# Designing an antibody against exodeoxyribonuclease 7 small subunit

The target is the exodeoxyribonuclease 7 small subunit from Chloroflexota.

Target sequence: MMLEKSFDEIQNTITDLGFEEAYKLLGEVVASLEEGGLTLQGSVDLYKKGMVLTKHCNDLLNKVQIDIANIKDQFDAS

Starting antibody Fv, with each chain numbered sequentially: VH: QVQLVQSGAEVKKPGASVKVSCKASGYTFTDGIIHWVRQAPGQGLEWMGTIYPNTGITNYAQKFQGRVSMTRDTSTSTVYMELSSLRYEDTAVYYCARMITLRDILKSPNPSDLTDYWGQGTLVTVSS VL: QSVLTQPASVSGSPGQSITISCTGTSSDVLGYSGVSWYQQHPGKAPKLMIYEDSKRASGVSSRFSGSKSGNTASLTISGLQAEDEADYYCFSRANYYSRVFGGGTKLTVL

A model of the two together, with the target as the first chain:
Amino acid sequence: MMLEKSFDEIQNTITDLGFEEAYKLLGEVVASLEEGGLTLQGSVDLYKKGMVLTKHCNDLLNKVQIDIANIKDQFDAS
Amino acid sequence: QVQLVQSGAEVKKPGASVKVSCKASGYTFTDGIIHWVRQAPGQGLEWMGTIYPNTGITNYAQKFQGRVSMTRDTSTSTVYMELSSLRYEDTAVYYCARMITLRDILKSPNPSDLTDYWGQGTLVTVSS
Amino acid sequence: QSVLTQPASVSGSPGQSITISCTGTSSDVLGYSGVSWYQQHPGKAPKLMIYEDSKRASGVSSRFSGSKSGNTASLTISGLQAEDEADYYCFSRANYYSRVFGGGTKLTVL
């Protein structure tokens, strides 16, 4: 279970996740925070994990944006 | 008012499956979170899993992983719990419950206005 | 074994106060999760008494109070009455995926 791992373990393994897997886990973080039933400490811990997943999703989206820009440049040159 | 109404009692043989329904009313179905809890005769409460009806996301107790499936139908405001490969020890009363959420707490001006809502329970008997 | 440990039974006389404990097997459980308390009379669904350690649910008498210190949560019932005789369960999130009930405590009012 990815979210059961420590913050450091998640950071060390995050790059192995594709966008779909990371986005699904982020959805689970959001659902879990919205449910409640965690202390402040528990909520902050889970929120930190969500931030790592969010950054990873953004990094993967930025790669797609770069790829689209490169394709557009190739199209315009032709 | 908030009400959870479950399907009726079931008698099943070992190895079969059972699917229990829980129809919610009196609140916006997708705002609630539904837990499934069972209780074997003379035993304590056992959490089986949780479904988030807005997304369909589920979390299952490890004991039931691979045998339990929780689904929802937002058009009928109904959640379902299906337990497969039934064993004698699965004989229990199965409850659905809408438990207090963070959304409820943040929206409520008075914490003492909040509570859980439980279905009436569904007895599932597994016998040969 | 439940992650949350409760005494199997407690008893008291009418008018007395009693306390039911709920202890996590590690500090991560109750340090990271709020505790709810449920009352269950025979043949009935559980009723929420306390949530988020100390908040009383709707319709619950002020005779019921909850607290948490470290890895132990407590339900205190003051002014015991005959109708308080029931089973009591603590409930919490064991982690971000799992929730767990304590083993339950039978309260007898003598």

All structures and outcomes here are computed predictions, not laboratory measurements.

## CDR-L1, CDR-L3 and CDR-H3

Round 1 makes light Gly34Leu in CDR-L1, where the glycine shares a backbone hydrogen bond with target Gly37. Is this an upgrade over the starting design for binding?

Prediction: Yes, it's an upgrade, and it becomes the current lead. Leucine keeps the bond and rests against the target loop at Gly37, Leu38 and Thr39. The gain probably comes from covering surface that glycine, with no side chain, leaves bare.

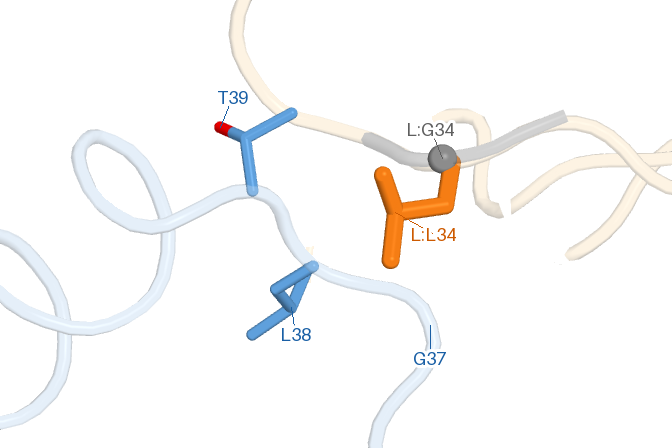
Light Gly34Leu beside target Gly37, Leu38 and Thr39, with the old side chain gray, the new one orange and target residues blue. Only one of the repeated predictions is pictured each time, with dashes for its possible hydrogen bonds; the text counts only contacts that most of the models share.

Round 2 tries light Ser98Thr in CDR-L3, where the serine has no lasting contact with the target. Does this leave binding better or worse than in the current lead?

Prediction: Neither; binding looks about equal, so serine stays. Threonine makes no lasting contact either, and its extra methyl group seems to have nothing to meet.

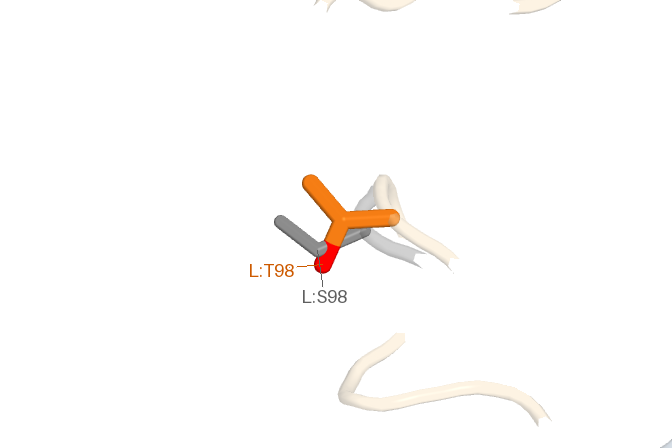
Light Ser98Thr, with no target residue near enough to draw.

Round 3 tests light Leu34Glu, replacing the leucine that covers target Gly37, Leu38 and Thr39. Does it reduce binding?

Prediction: No, binding holds, and leucine is kept. Glutamate makes the same backbone bond and touches the same residues. Its carbon stem may do leucine's job, which suggests the site needs a side chain but not a strictly hydrophobic one.

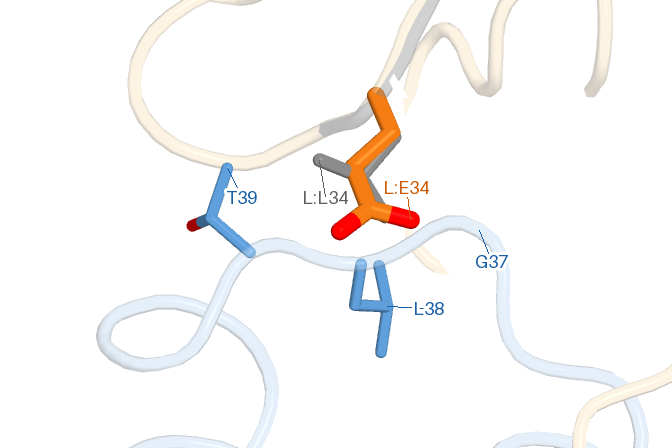
Light Leu34Glu beside target Gly37, Leu38 and Thr39.

Round 4 brings heavy Ile100Leu in CDR-H3, where the isoleucine only grazes target Glu35. Does this variant improve binding?

Prediction: No; binding is neither better nor worse, and the change is set aside. Leucine is just as distant from Glu35, so moving the branch point probably alters little that the target meets.

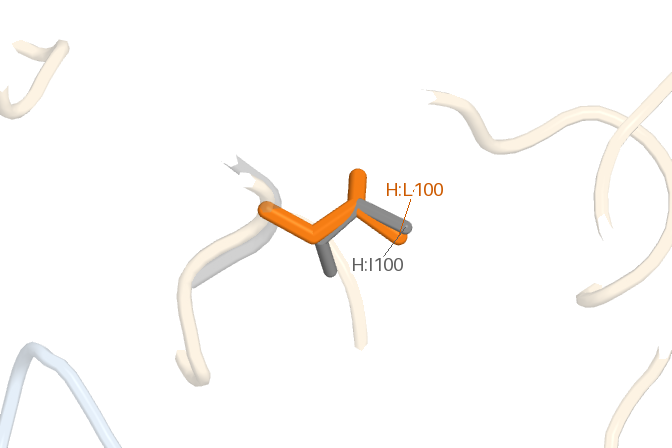
Heavy Ile100Leu, with no target residue within drawing range.

## The light-chain loops and the target's helices

Round 5 makes light Tyr97Gln in CDR-L3. The tyrosine lies against target Met1, Leu3 and Glu4 and hydrogen-bonds to Glu28. Does the change help or hurt?

Prediction: Neither, so tyrosine remains. Glutamine keeps the Glu28 bond and the Leu3 contact but lets go of Met1 and Glu4. The ring's contacts with those two residues appear to be worth little.

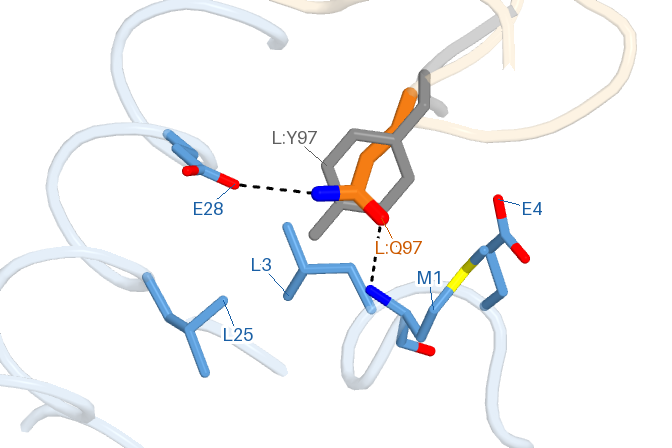
Light Tyr97Gln with target Met1, Leu3, Glu4, Leu25 and Glu28.

Round 6 tries light Tyr97Lys, putting a positive charge where the tyrosine meets target Glu4 and Glu28. Is it an upgrade over the current lead?

Prediction: No, it's a sideways move and is not kept. Lysine touches Leu3 and forms salt bridges with both glutamates. Charged groups must shed water to pair up, and that cost may cancel the benefit here.

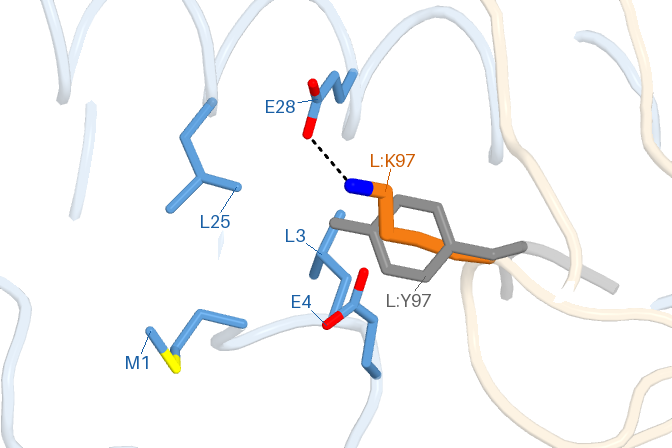
Light Tyr97Lys with target Met1, Leu3, Glu4, Leu25 and Glu28.

Round 7 tests light Arg99Ile in CDR-L3, where the arginine forms a salt bridge with target Glu35. Is binding better or worse afterward?

Prediction: Worse, by a large margin, so arginine stays. Isoleucine scarcely reaches Glu35 and cannot balance its charge. Heavy Thr101 also loses touch with Glu35, and heavy Leu102 loses its backbone hydrogen bond to it. The arginine likely secures a glutamate that both chains rely on.

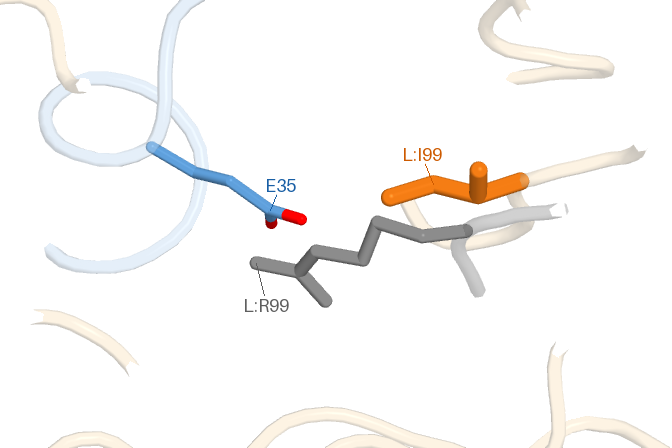
Light Arg99Ile beside target Glu35.

Round 8 makes light Leu34Thr, shortening the side chain that lies over target Gly37, Leu38 and Thr39. Does it reduce binding?

Prediction: No, binding holds, and the current lead stands. Threonine gives up Leu38 but still covers Gly37 and Thr39, and it adds a hydrogen bond to the Gly37 backbone. Leucine, glutamate and threonine all fare alike, so some coverage of this loop probably matters more than the exact chemistry.

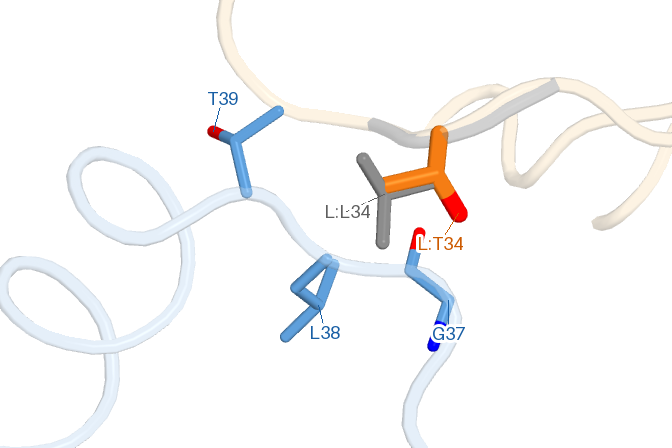
Light Leu34Thr beside target Gly37, Leu38 and Thr39.

Round 9 tries light Tyr97Val, replacing the ring that touches target Met1, Leu3, Glu4 and Glu28 with a small hydrophobic group. Is this variant an improvement?

Prediction: No; binding is neither better nor worse, and valine is not adopted. It touches only Glu4, yet the missing contacts carry no evident cost. Tyrosine's bond to Glu28 therefore seems dispensable too.

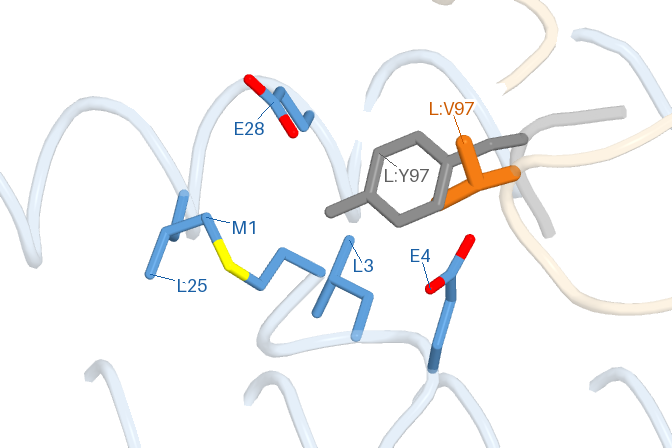
Light Tyr97Val with target Met1, Leu3, Glu4, Leu25 and Glu28.

Round 10 tests light Tyr97Phe, removing the hydroxyl from the tyrosine that sits by target Met1, Leu3 and Glu4 and bonds to Glu28. Does it help or hurt?

Prediction: It helps, and this becomes the current lead. The ring leaves Met1 and Glu4 and now lies against target Leu3, Leu25, Glu28, Val29 and Ser32. A large, wholly nonpolar side chain can probably settle into this partly hydrophobic helical patch. Tyrosine, glutamine and lysine have polar tips that engage Glu28 instead, and valine is likely too short.

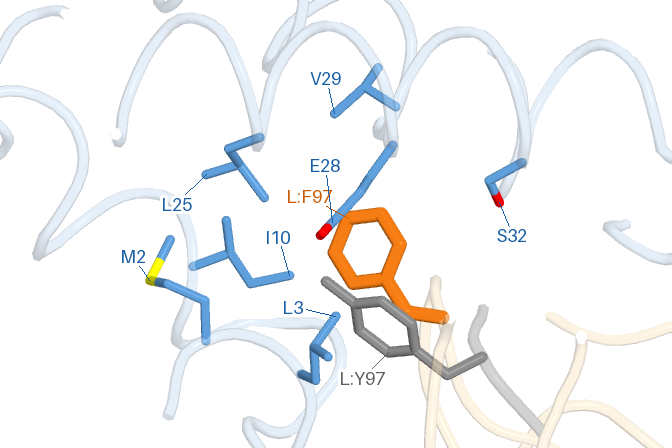
Light Tyr97Phe with target Met2, Leu3, Ile10, Leu25, Glu28, Val29 and Ser32.

## CDR-L1 and the target's loops

Round 11 makes light Ser33Thr, where the serine just brushes target Gly37, Leu38 and Thr39. Is it an upgrade over the current lead?

Prediction: No, it's a sideways move, so serine stays. Threonine is equally peripheral, and its methyl group apparently covers nothing useful. Light Tyr96 gains a hydrogen bond to target Asp45 without shifting the outcome.

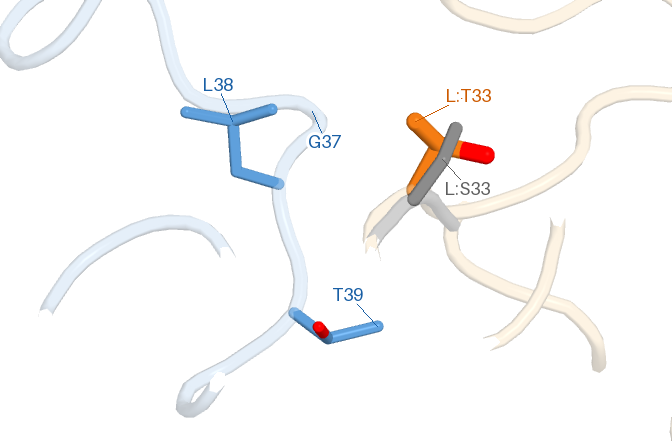
Light Ser33Thr near target Gly37, Leu38 and Thr39.

Round 12 tries light Val29Ile, where the valine makes only glancing contact with target Phe7. Does this leave binding better or worse?

Prediction: Better, and the variant takes over as the current lead. Isoleucine, one carbon larger, now presses against Phe7. Light Tyr96 also bonds to target Asp45, but it did so in round 11 without benefit, so the closer hydrophobic fit is the likelier cause.

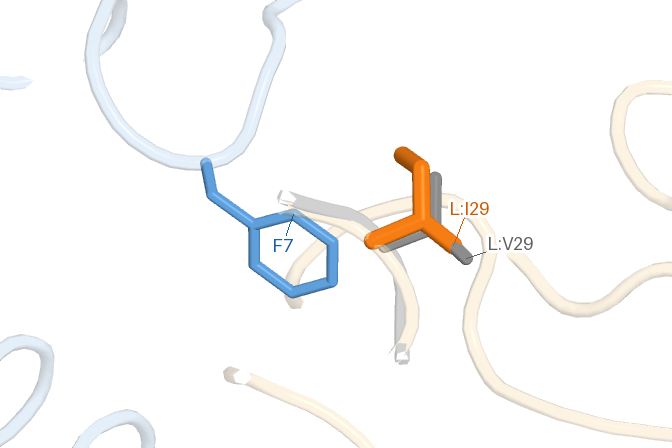
Light Val29Ile beside target Phe7.

## CDR-H1 and CDR-H2

Round 13 tests heavy Ile33Lys in CDR-H1, where the isoleucine rests against target Glu35. Does it reduce binding?

Prediction: Yes, it reduces it, and isoleucine is kept. Lysine touches target Ala31 and forms a salt bridge with Glu35, but heavy Tyr52 and the backbone of heavy Leu102 both lose their hydrogen bonds to that glutamate. Light Arg93 and Arg99 already pair with Glu35, so another positive charge probably disrupts more than it adds.

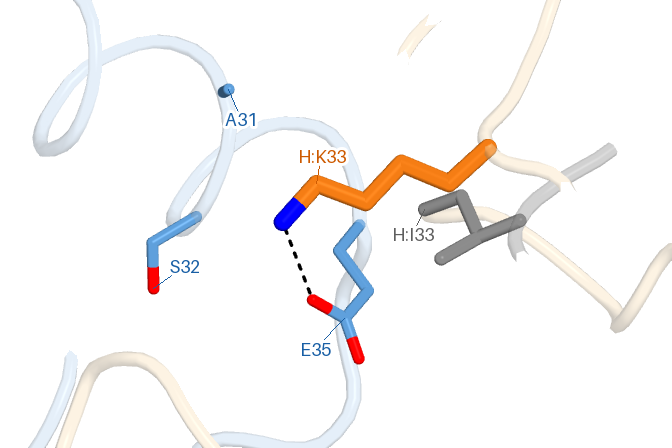
Heavy Ile33Lys with target Ala31, Ser32 and Glu35.

Round 14 makes heavy Ile57Lys in CDR-H2, where the isoleucine sits against target Gly27. Does this variant improve binding?

Prediction: No, it is a large regression, and the change is dropped. Lysine leaves Gly27 for target Glu28 and Ala31 without forming a salt bridge. Heavy Leu102 trades its backbone bond to target Glu35 for one to Glu34, and heavy Gln62 loses contact with target Glu4. An unpaired charge may suit this helix face poorly, though the contacts do not fully explain so large a loss.

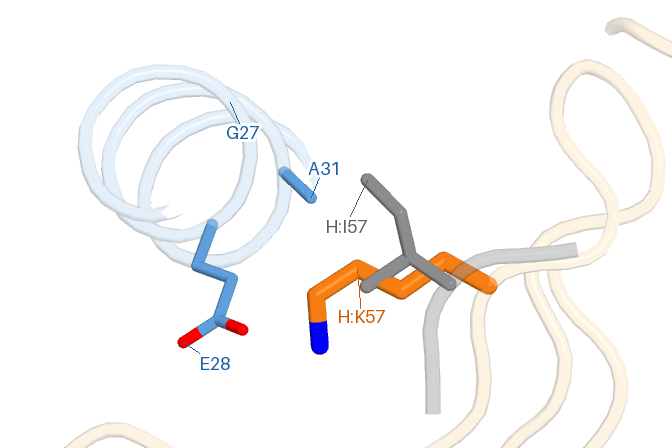
Heavy Ile57Lys with target Gly27, Glu28 and Ala31.

Round 15 tries heavy Tyr52Leu in CDR-H2. The tyrosine lies against target Ala31 and Glu35 and hydrogen-bonds to the latter. Does the change help or hurt?

Prediction: It hurts, so tyrosine stays. Leucine keeps only the Ala31 contact, and Glu35 also loses its salt bridge with light Arg93 and its backbone bond with heavy Leu102. Tyrosine's reach and hydroxyl likely help position the glutamate for these other partners.

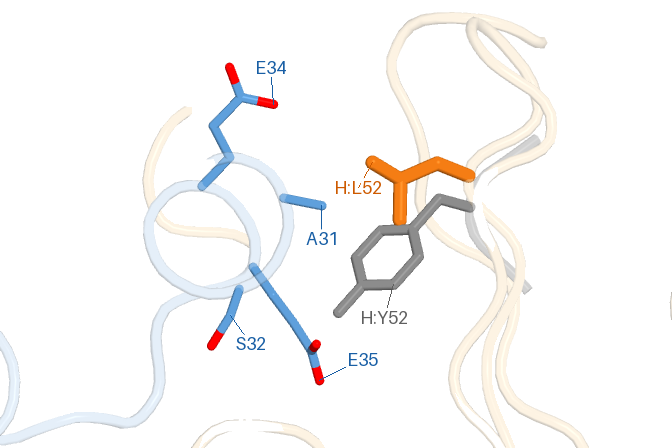
Heavy Tyr52Leu with target Ala31, Ser32, Glu34 and Glu35.

## The whole interface

The best design is the one from round 12, carrying light Gly34Leu, Tyr97Phe and Val29Ile. It is predicted to bind far better than the starting antibody, and its interface is modelled with confidence.

Final sequence: VH: QVQLVQSGAEVKKPGASVKVSCKASGYTFTDGIIHWVRQAPGQGLEWMGTIYPNTGITNYAQKFQGRVSMTRDTSTSTVYMELSSLRYEDTAVYYCARMITLRDILKSPNPSDLTDYWGQGTLVTVSS VL: QSVLTQPASVSGSPGQSITISCTGTSSDILGYSLVSWYQQHPGKAPKLMIYEDSKRASGVSSRFSGSKSGNTASLTISGLQAEDEADYYCFSRANYFSRVFGGGTKLTVL

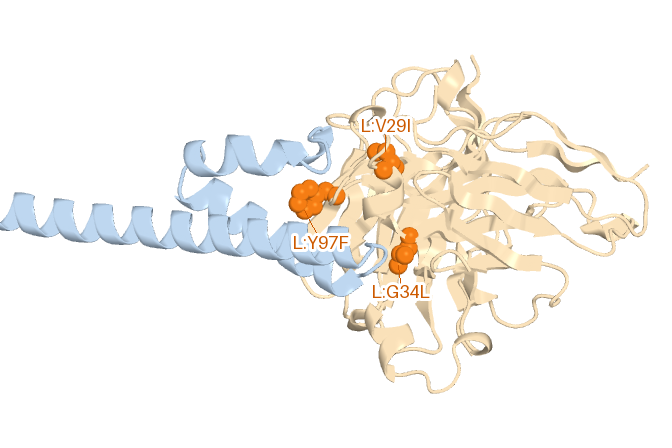
The final complex, with the target pale blue, the binder pale orange and the side chains that differ from the start as orange spheres.

The predictions favor an intact network around target Glu35: salt bridges from light Arg93 and Arg99, a hydrogen bond from heavy Tyr52, a backbone bond from heavy Leu102 and nonpolar contact from heavy Ile33. Every variant with weaker predicted binding loses that backbone bond.

Beyond this network, they favor close packing by the light chain. That means phenylalanine at 97 against target Leu25 and Val29, isoleucine at 29 against target Phe7, and leucine, glutamate or threonine rather than glycine at 34. Light Tyr32 and Tyr96 also make broad contact, including with target Phe7, Gly42 and Asp45, but neither is varied here.

The predictions argue against replacing light Arg99 or heavy Tyr52 with aliphatic residues, and against lysine at heavy 33 or 57. Conservative swaps at the fringe offer nothing, and nearby glutamates are not reason enough to add a positive charge.